Antibody Fv variants against a DUF2769 protein

The binder covered a mostly helical surface of the DUF2769 domain-containing protein from Methanovulcanius yangii, where a methionine-rich patch lay beside lysines and short loops. No experimental measurements went into this work, so every structure and binding effect is a computational prediction.

Target sequence: MEKFLEMQKKMEEMSPEEKSEMIAKLRGMCICPQCASYTECMKEKDELIYCATGQSECLVRMKECICDECPVKPMMGLINTSYCMQGSEKELRGL

Starting Fv: VH: EVQLVESGGGLVQPKGSLKLSCATSGFDFSFYFMHWVRQAPGKDLEWVARILIFMDVEATYYAASVKDRITISRDDSQSMLYLEMNSLRSEDTAMYYCVREVRIGPGLVFDFWGQGTTLTVSS VL: EIQMTQTTSSLSASLGDRVTISCRASQDIRNLLNWYQQQPDGAVKLLIYYASKLHSGVPSRFSGSGSGTDYSLTITNLEQEDIATYFCQQDLKKPSTFGGGTKLEIK

A model of the two together, with the target as the first chain:
């Protein structure tokens, strides 16, 4: 089973508490605030992990994309980029 | 009462090996990237390595200056961080700190540091 | 790598004084700049993150400022416990890098 699909299956089996802990860890690994595309609007809303949460309403234009440098990407088997503009990994895969 | 306590430092000969340990308590160890940062006498702080285990996937990263000679590892069940160093050189002489990384707002910061353990590589 | 420069390696001041410690980055780091205090016994603690945000439990006499490539740490009303070495750190790009430190002594 492909790593992303395996991780999604594991997440579907998690309790609400386990999911909350996993989301907290993902937020801790996120490097979106280091990206030039991360705006003050995003900062004020404390937005993170667009790869899981989807497109930001704050973003009008991308200045760069650093998703290829993010530890979440290899750990969760992510294959797309520009999640803050385009949507979550799940959405981009049509899942 | 977050505590990070390094041990295992000492005097070693060139080309020798040493394993440093960091015992942690007072927080959920598995949540955090853990780092080693070192400071040679009279020199700048230098980041050495970091590690996280997430859903049984290990992420390790190393400074170029130490790659292939140093291995970072952790045991989340015992709340322990390790640094194994091989082929030691005089430039590895330093105070070694165990460090916790946390996200605070937009920042990724080293919010807790151990007291350090000293490694001295003899001439 | 991003180079961090603290041109002043040491300074002396009197109790109650105001001091400013400078830090310059080799490129724009977009306020991703942290300040740490290393005490004489080696203990290190976080003071300031994101250039100007005071970490919990840090006295308000500490403050951070700056943007782009130029940043400063200001300490007012110096106290005996402020004898330490102060480091800046960028966390925009890996590897995260530190300034050379500024040792503060109180006369």
């Amino acid at each position: 089973m492909e790593k992303f699909l395996e991780m999604q299956k594991k997440m579907e089996e998690m309790s609400p508490e386990e999911k909350s802990e996993m989301i907290a860890k993902l937020r801790g690994m996120c490097i979106c605030p280091q990206c030039a595309s991360y705006t003050e609007c995003m900062k004020e809303k404390d937005e993170l992990i667009y790869c899981a949460t989807g497109q930001s309403e704050c973003l009008v234009r991308m200045k760069e994309c650093i998703c290829d440098e993010c530890p979440v990407k290899p750990m969760m088997g992510l294959i797309n980029t520009s999640y803050c503009m385009q949507g979550s990994e799940k959405e981009l895969r049509g899942l | 009462e977050v505590q990070l306590v390094e041990s295992g430092g000492g005097l070693v000969q060139p080309k020798g090996s040493l394993k440093l340990s960091c015992a942690t308590s007072g927080f959920d160890f598995s949540f955090y990237f853990m780092h080693w940062v070192r400071q040679a006498p009279g020199k700048d702080l230098e980041w050495v390595a970091r590690i996280l285990i997430f859903m049984d996937v290990e992420a390790t990263y190393y400074a170029a200056s130490v790659k292939d000679r140093i291995t970072i590892s952790r045991d989340d069940s015992q709340s322990m961080l390790y640094l194994e160093m091989n082929s030691l050189r005089s430039e590895d002489t330093a105070m070694y700190y165990c460090v916790r990384e946390v996200r605070i707002g937009p920042g990724l910061v080293f919010d807790f540091w151990g007291q350090g353990t000293t490694l001295t590589v003899s001439s | 790598e991003i180079q961090m420069t603290q041109t002043t390696s040491s300074l002396s001041a009197s109790l109650g004084d105001r001091v400013t410690i400078s830090c310059r980055a080799s490129q724009d780091i977009r306020n991703l700049l942290n300040w740490y205090q290393q005490q004489p016994d080696g203990a290190v603690k976080l003071l300031i993150y994101y250039a100007s945000k005071l970490h919990s439990g840090v006295p308000s006499r500490f403050s951070g400022s700056g943007s782009g490539t130029d940043y400063s740490l200001t300490i007012t009303n110096l106290e005996q416990e402020d004898i330490a070495t102060y480091f800046c750190q960028q966390d925009l790009k890996k590897p995260s890098t530190f300034g050379g430190g500024t040792k503060l002594e109180i006369k």

Heavy and light chain residues carry the prefixes H: and L:, target residues carry none, and numbering runs sequentially along each chain. Each variant was built on and compared with the template, the best design up to that point.

Modeling suggested that, upon H:I53E, the binder gained affinity for the target. This CDR-H2 isoleucine had only grazed M75, whereas glutamate formed a salt bridge and a backbone hydrogen bond with K25, and H:F33 shifted toward K25 and G28. Pairing an acid with the lysine probably helped, and the variant became the template.

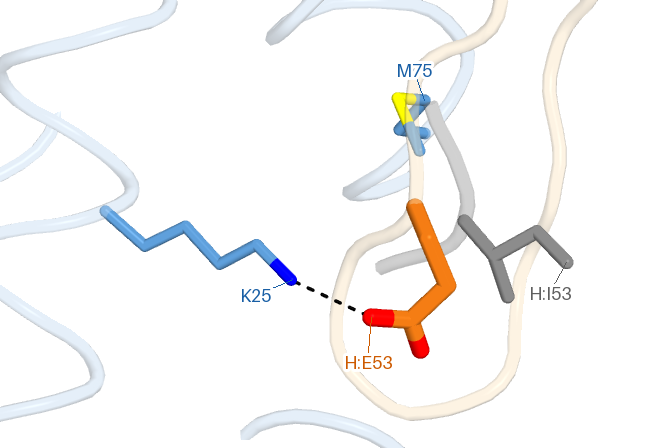
H:I53E with target K25 and M75, showing the old side chain in gray, the new one in orange and target residues in blue. Each close-up shows one of several predicted models, with close polar atoms joined by dashes; a bond that most other predictions lack is treated as absent in the text.

H:R103K, when placed in the template, appeared strongly unfavorable to predicted binding. The CDR-H3 arginine had hydrogen-bonded to the backbone of R27 and C30 and rested against P33 and L48. Lysine kept the charge but gave no reliable model of the complex, suggesting that charge alone was insufficient.

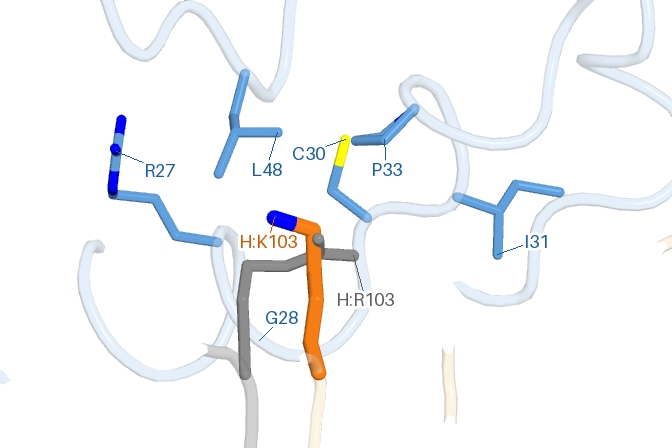
H:R103K with target R27, C30, P33 and L48.

The short version for H:L108Y was worse predicted binding. Leucine in CDR-H3 had just brushed G28, while tyrosine hydrogen-bonded to the backbone of G28, M29 and C30 and reached Q34. H:F31 lost E21 and H:F33 lost K25, so the larger residue may have gained its bonds at the expense of fit elsewhere.

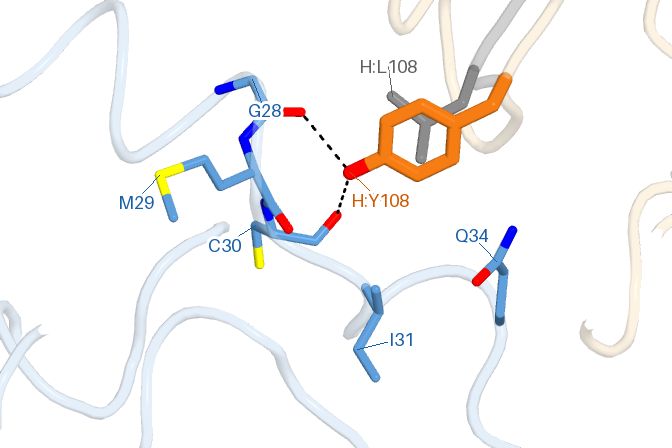
H:L108Y with target G28, M29, C30 and Q34.

The predicted outcome of H:R103I was a large loss of binding. Isoleucine is short and branched, with no side-chain donor to take over arginine's bonds to R27 and C30, and the binder could not be placed with confidence.

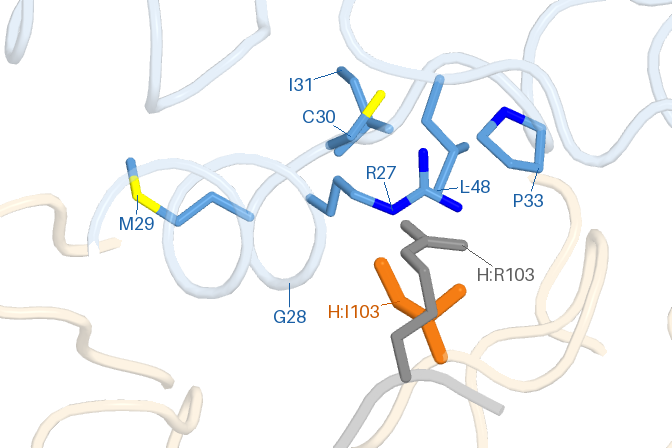
H:R103I with target R27, C30, P33 and L48.

Modeling indicated that H:F31L raised affinity for the target. In CDR-H1, phenylalanine had lain against E21 and A24; leucine kept only E21, and H:D28 came close to that same like-charged residue. These contacts did not explain the gain, though a smaller side chain may have sat more easily against the helix. The replacement joined the template.

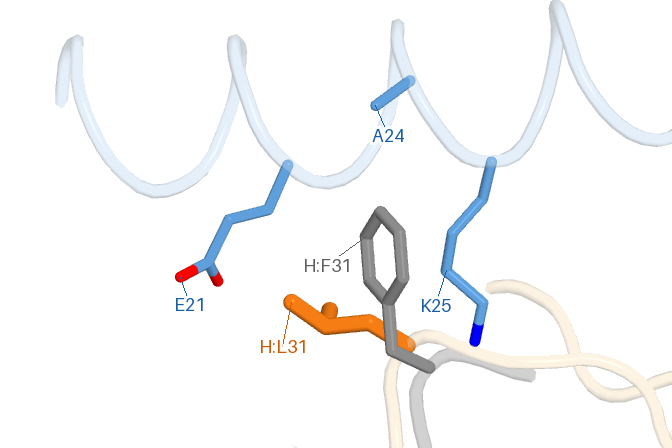
H:F31L with target E21, A24 and K25.

L:R30N+L:Y50F seemed unfavorable to binding in the model. The CDR-L1 arginine had bonded to the Q34 backbone and touched A36, while the CDR-L2 tyrosine leaned on K43. Asparagine bonded to K43 instead, and phenylalanine made no lasting contact. Either change could have been responsible.

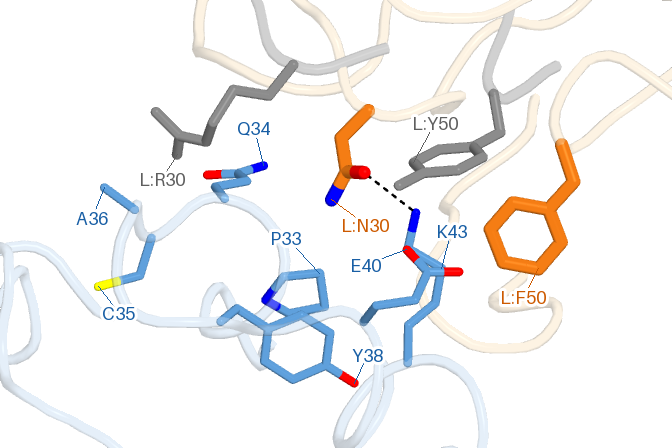
L:R30N+L:Y50F with target Q34, A36 and K43.

For H:E53I+H:M55F, the short version was that binding was predicted to weaken. Restoring isoleucine kept the backbone bond to K25 but removed the salt bridge. The CDR-H2 methionine had nestled among M7, K10, M11, M14 and M22, and phenylalanine gave up K10 and M11. The cost agreed with the earlier preference for glutamate, but could not be divided between the replacements.

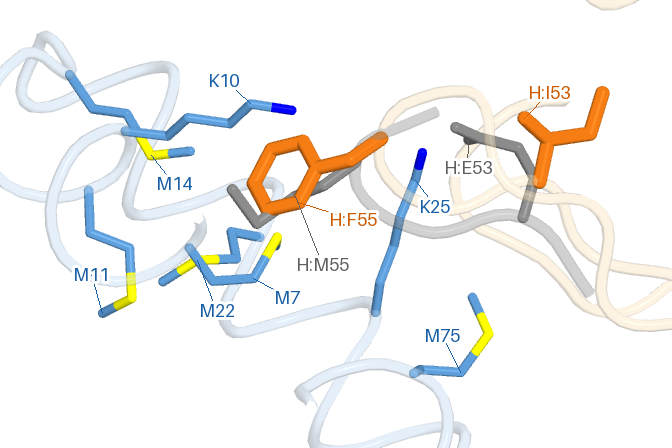
H:E53I+H:M55F with target M7, K10, M11, M14, M22 and K25.

The computed outcome of H:L31Y was a loss of binding. Tyrosine kept leucine's contact with E21 and added a hydrogen bond to it, while H:M55 lost M14. With both phenylalanine and tyrosine behind leucine, the position seemed to suit a smaller, nonaromatic side chain.

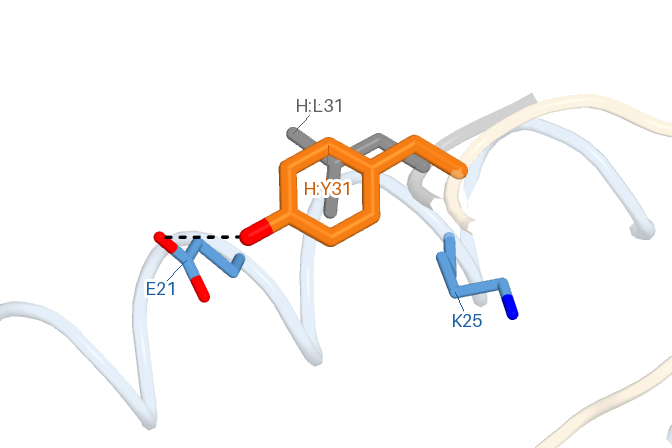
H:L31Y with target E21 and K25.

Modeling suggested that, upon H:L52P, the binder lost much of its affinity. The CDR-H2 leucine had fitted against M29, P71 and M75, and the variant yielded no trustworthy complex. Proline may have both removed that hydrophobic packing and distorted the loop carrying H:E53, H:F54 and H:M55.

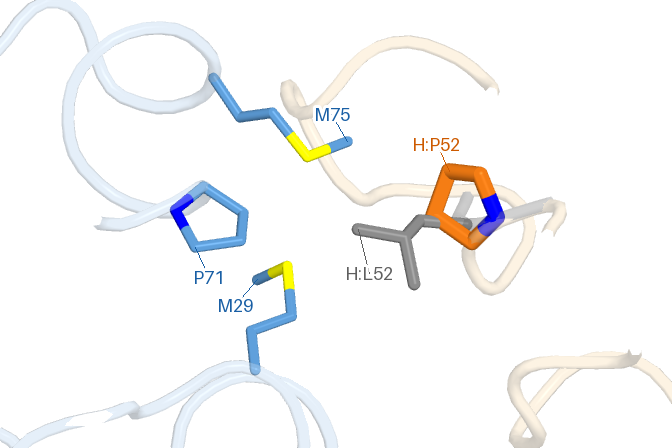
H:L52P laid onto the template's pose, with target M29, P71 and M75.

H:L108I+L:L32A, when placed in the template, looked unfavorable to predicted binding. Isoleucine, like leucine, only skimmed the target around G28. In CDR-L1, alanine lost the contact leucine had made with Q34, and H:P106 also left P33. Thinner cover of P33 and Q34 was a plausible cause, though neither replacement was tried alone.

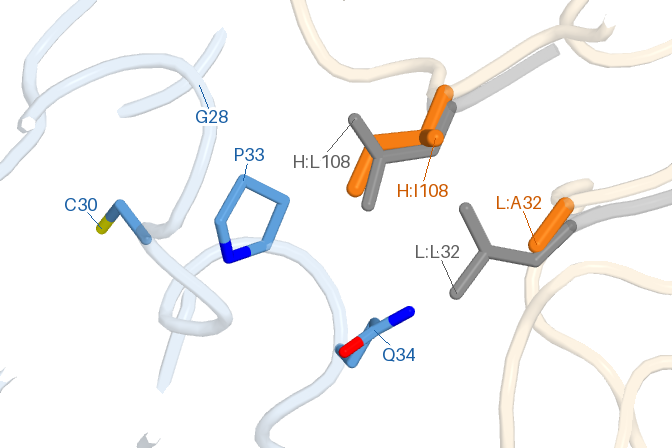
H:L108I+L:L32A with target G28, C30, P33 and Q34.

The short version for H:R103H was far worse modeled binding. No dependable pose emerged. Histidine can donate hydrogen bonds, but it is shorter than arginine and mostly uncharged, and presumably could not bridge the backbone of R27 and C30.

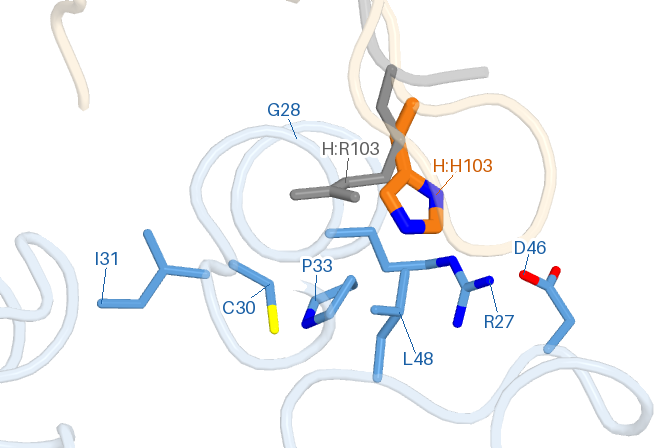
H:R103H with target R27, C30, P33 and L48.

The expected outcome of H:A59E was a loss of binding. At this CDR-H2 position, glutamate made fuller contact with M75 than alanine had, but H:L52 lost its own. Setting an unpaired charge against a hydrophobic patch may have been costly.

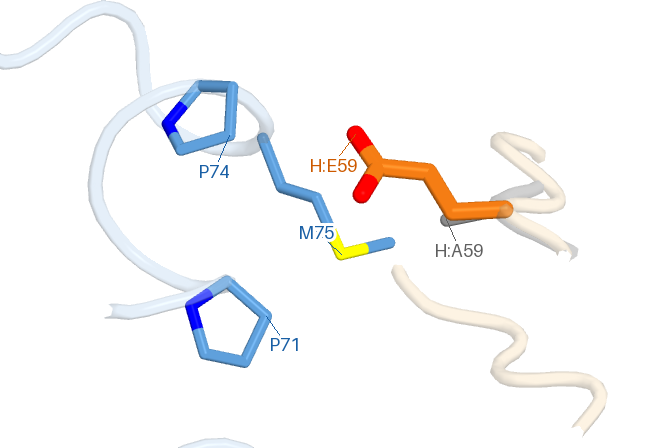
H:A59E with target P71, P74 and M75.

Modeling suggested that, with H:R103S+L:R30S, the binder's affinity fell sharply. Both arginines had bonded to the target backbone, the heavy one at R27 and C30 and the light one at Q34, and the serine variant had no credible placement. Given the other results at H:R103, that replacement could have sufficed, leaving the effect of L:R30S unknown.

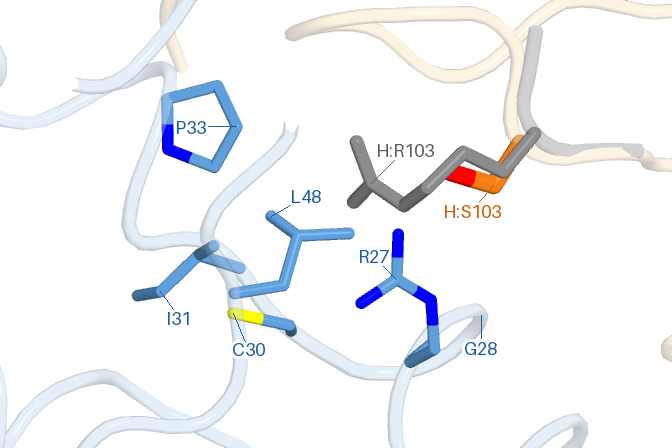
H:R103S laid onto the template's pose, with target R27, C30, P33 and L48.

H:F54Y seemed inconsequential for predicted binding. The CDR-H2 phenylalanine sat among M22, K25, L26, M29, M75 and M76, and tyrosine kept most of these, trading M75 for M7. The pocket apparently tolerated the hydroxyl without benefiting, and the template kept phenylalanine.

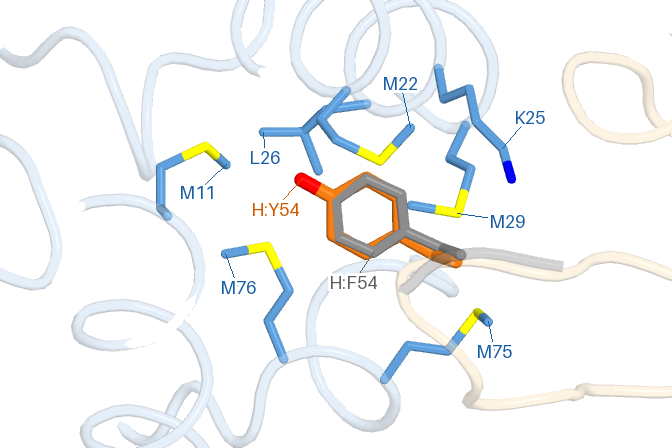
H:F54Y with target M22, K25, L26, M29, M75 and M76.

For H:M55Y, the short version was that binding was expected to worsen. Tyrosine retained M14 and M22 but lost M7, K10 and M11, and the H:E53 salt bridge to K25 disappeared. As with phenylalanine, a rigid ring seemed less able than flexible methionine to follow this surface.

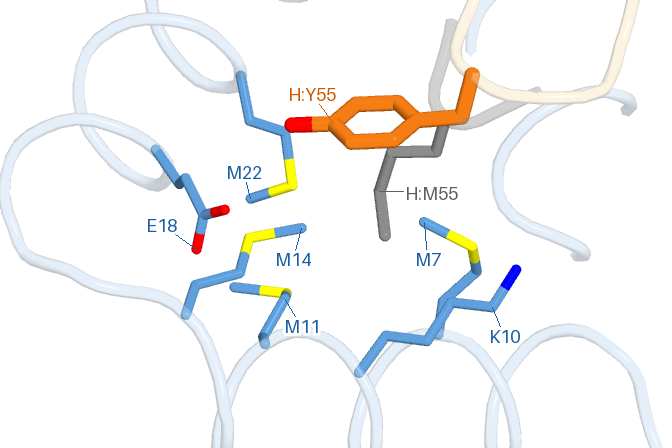
H:M55Y with target M7, K10, M11, M14 and M22.

The predicted outcome of H:R50H+L:L32F was a gain in binding. The CDR-H2 arginine had only glanced off G28 and P71, and histidine made no persistent contact. Phenylalanine covered P33 as well as Q34, and nearby L:R30 added bonds to the backbone of P33 and C35. Better light chain contact was a plausible reason, but neither replacement was isolated. Both were kept.

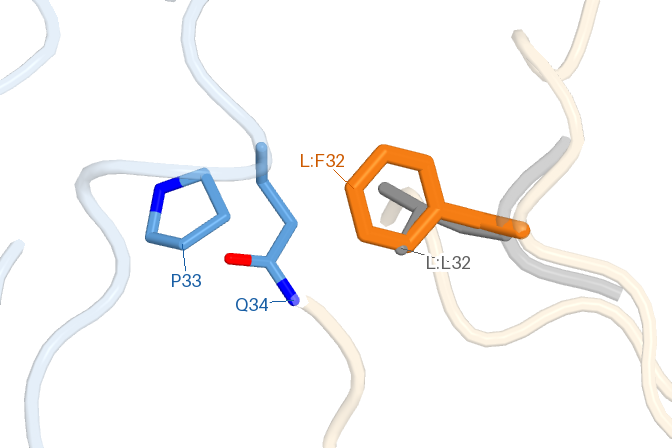
L:L32F with target P33 and Q34.

The best design overall carried H:F31L+H:R50H+H:I53E+L:L32F. Its interface was confidently modeled, and it was predicted to bind far better than the starting Fv.

Final Fv: VH: EVQLVESGGGLVQPKGSLKLSCATSGFDFSLYFMHWVRQAPGKDLEWVAHILEFMDVEATYYAASVKDRITISRDDSQSMLYLEMNSLRSEDTAMYYCVREVRIGPGLVFDFWGQGTTLTVSS VL: EIQMTQTTSSLSASLGDRVTISCRASQDIRNFLNWYQQQPDGAVKLLIYYASKLHSGVPSRFSGSGSGTDYSLTITNLEQEDIATYFCQQDLKKPSTFGGGTKLEIK

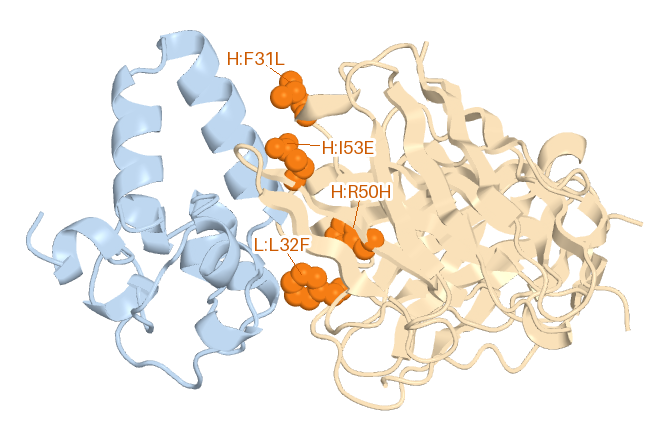
The final complex, with the target in pale blue, the binder in pale orange and side chains that differ from the start as orange spheres.

Taken together, the predictions favored a hydrophobic CDR-H2 over the target's methionines: H:L52 against M29, P71 and M75, phenylalanine or tyrosine at position 54 beside M22 and L26, and flexible H:M55 along M7 to M14. They also favored H:E53 paired with K25, and leucine at heavy position 31 beside E21. Arginine at heavy position 103, bonded to the backbone of R27 and C30, had no acceptable substitute among those tried. With less certainty, since the replacements came in pairs, they favored keeping L:R30 along P33 to C35 and combining L:F32 over P33 and Q34 with H:H50.

The predictions argued against proline at heavy position 52, aromatic rings at heavy positions 31 and 55, glutamate at 59 and tyrosine at 108. Added hydrogen bonds were no guarantee of better modeled binding when packing elsewhere was lost.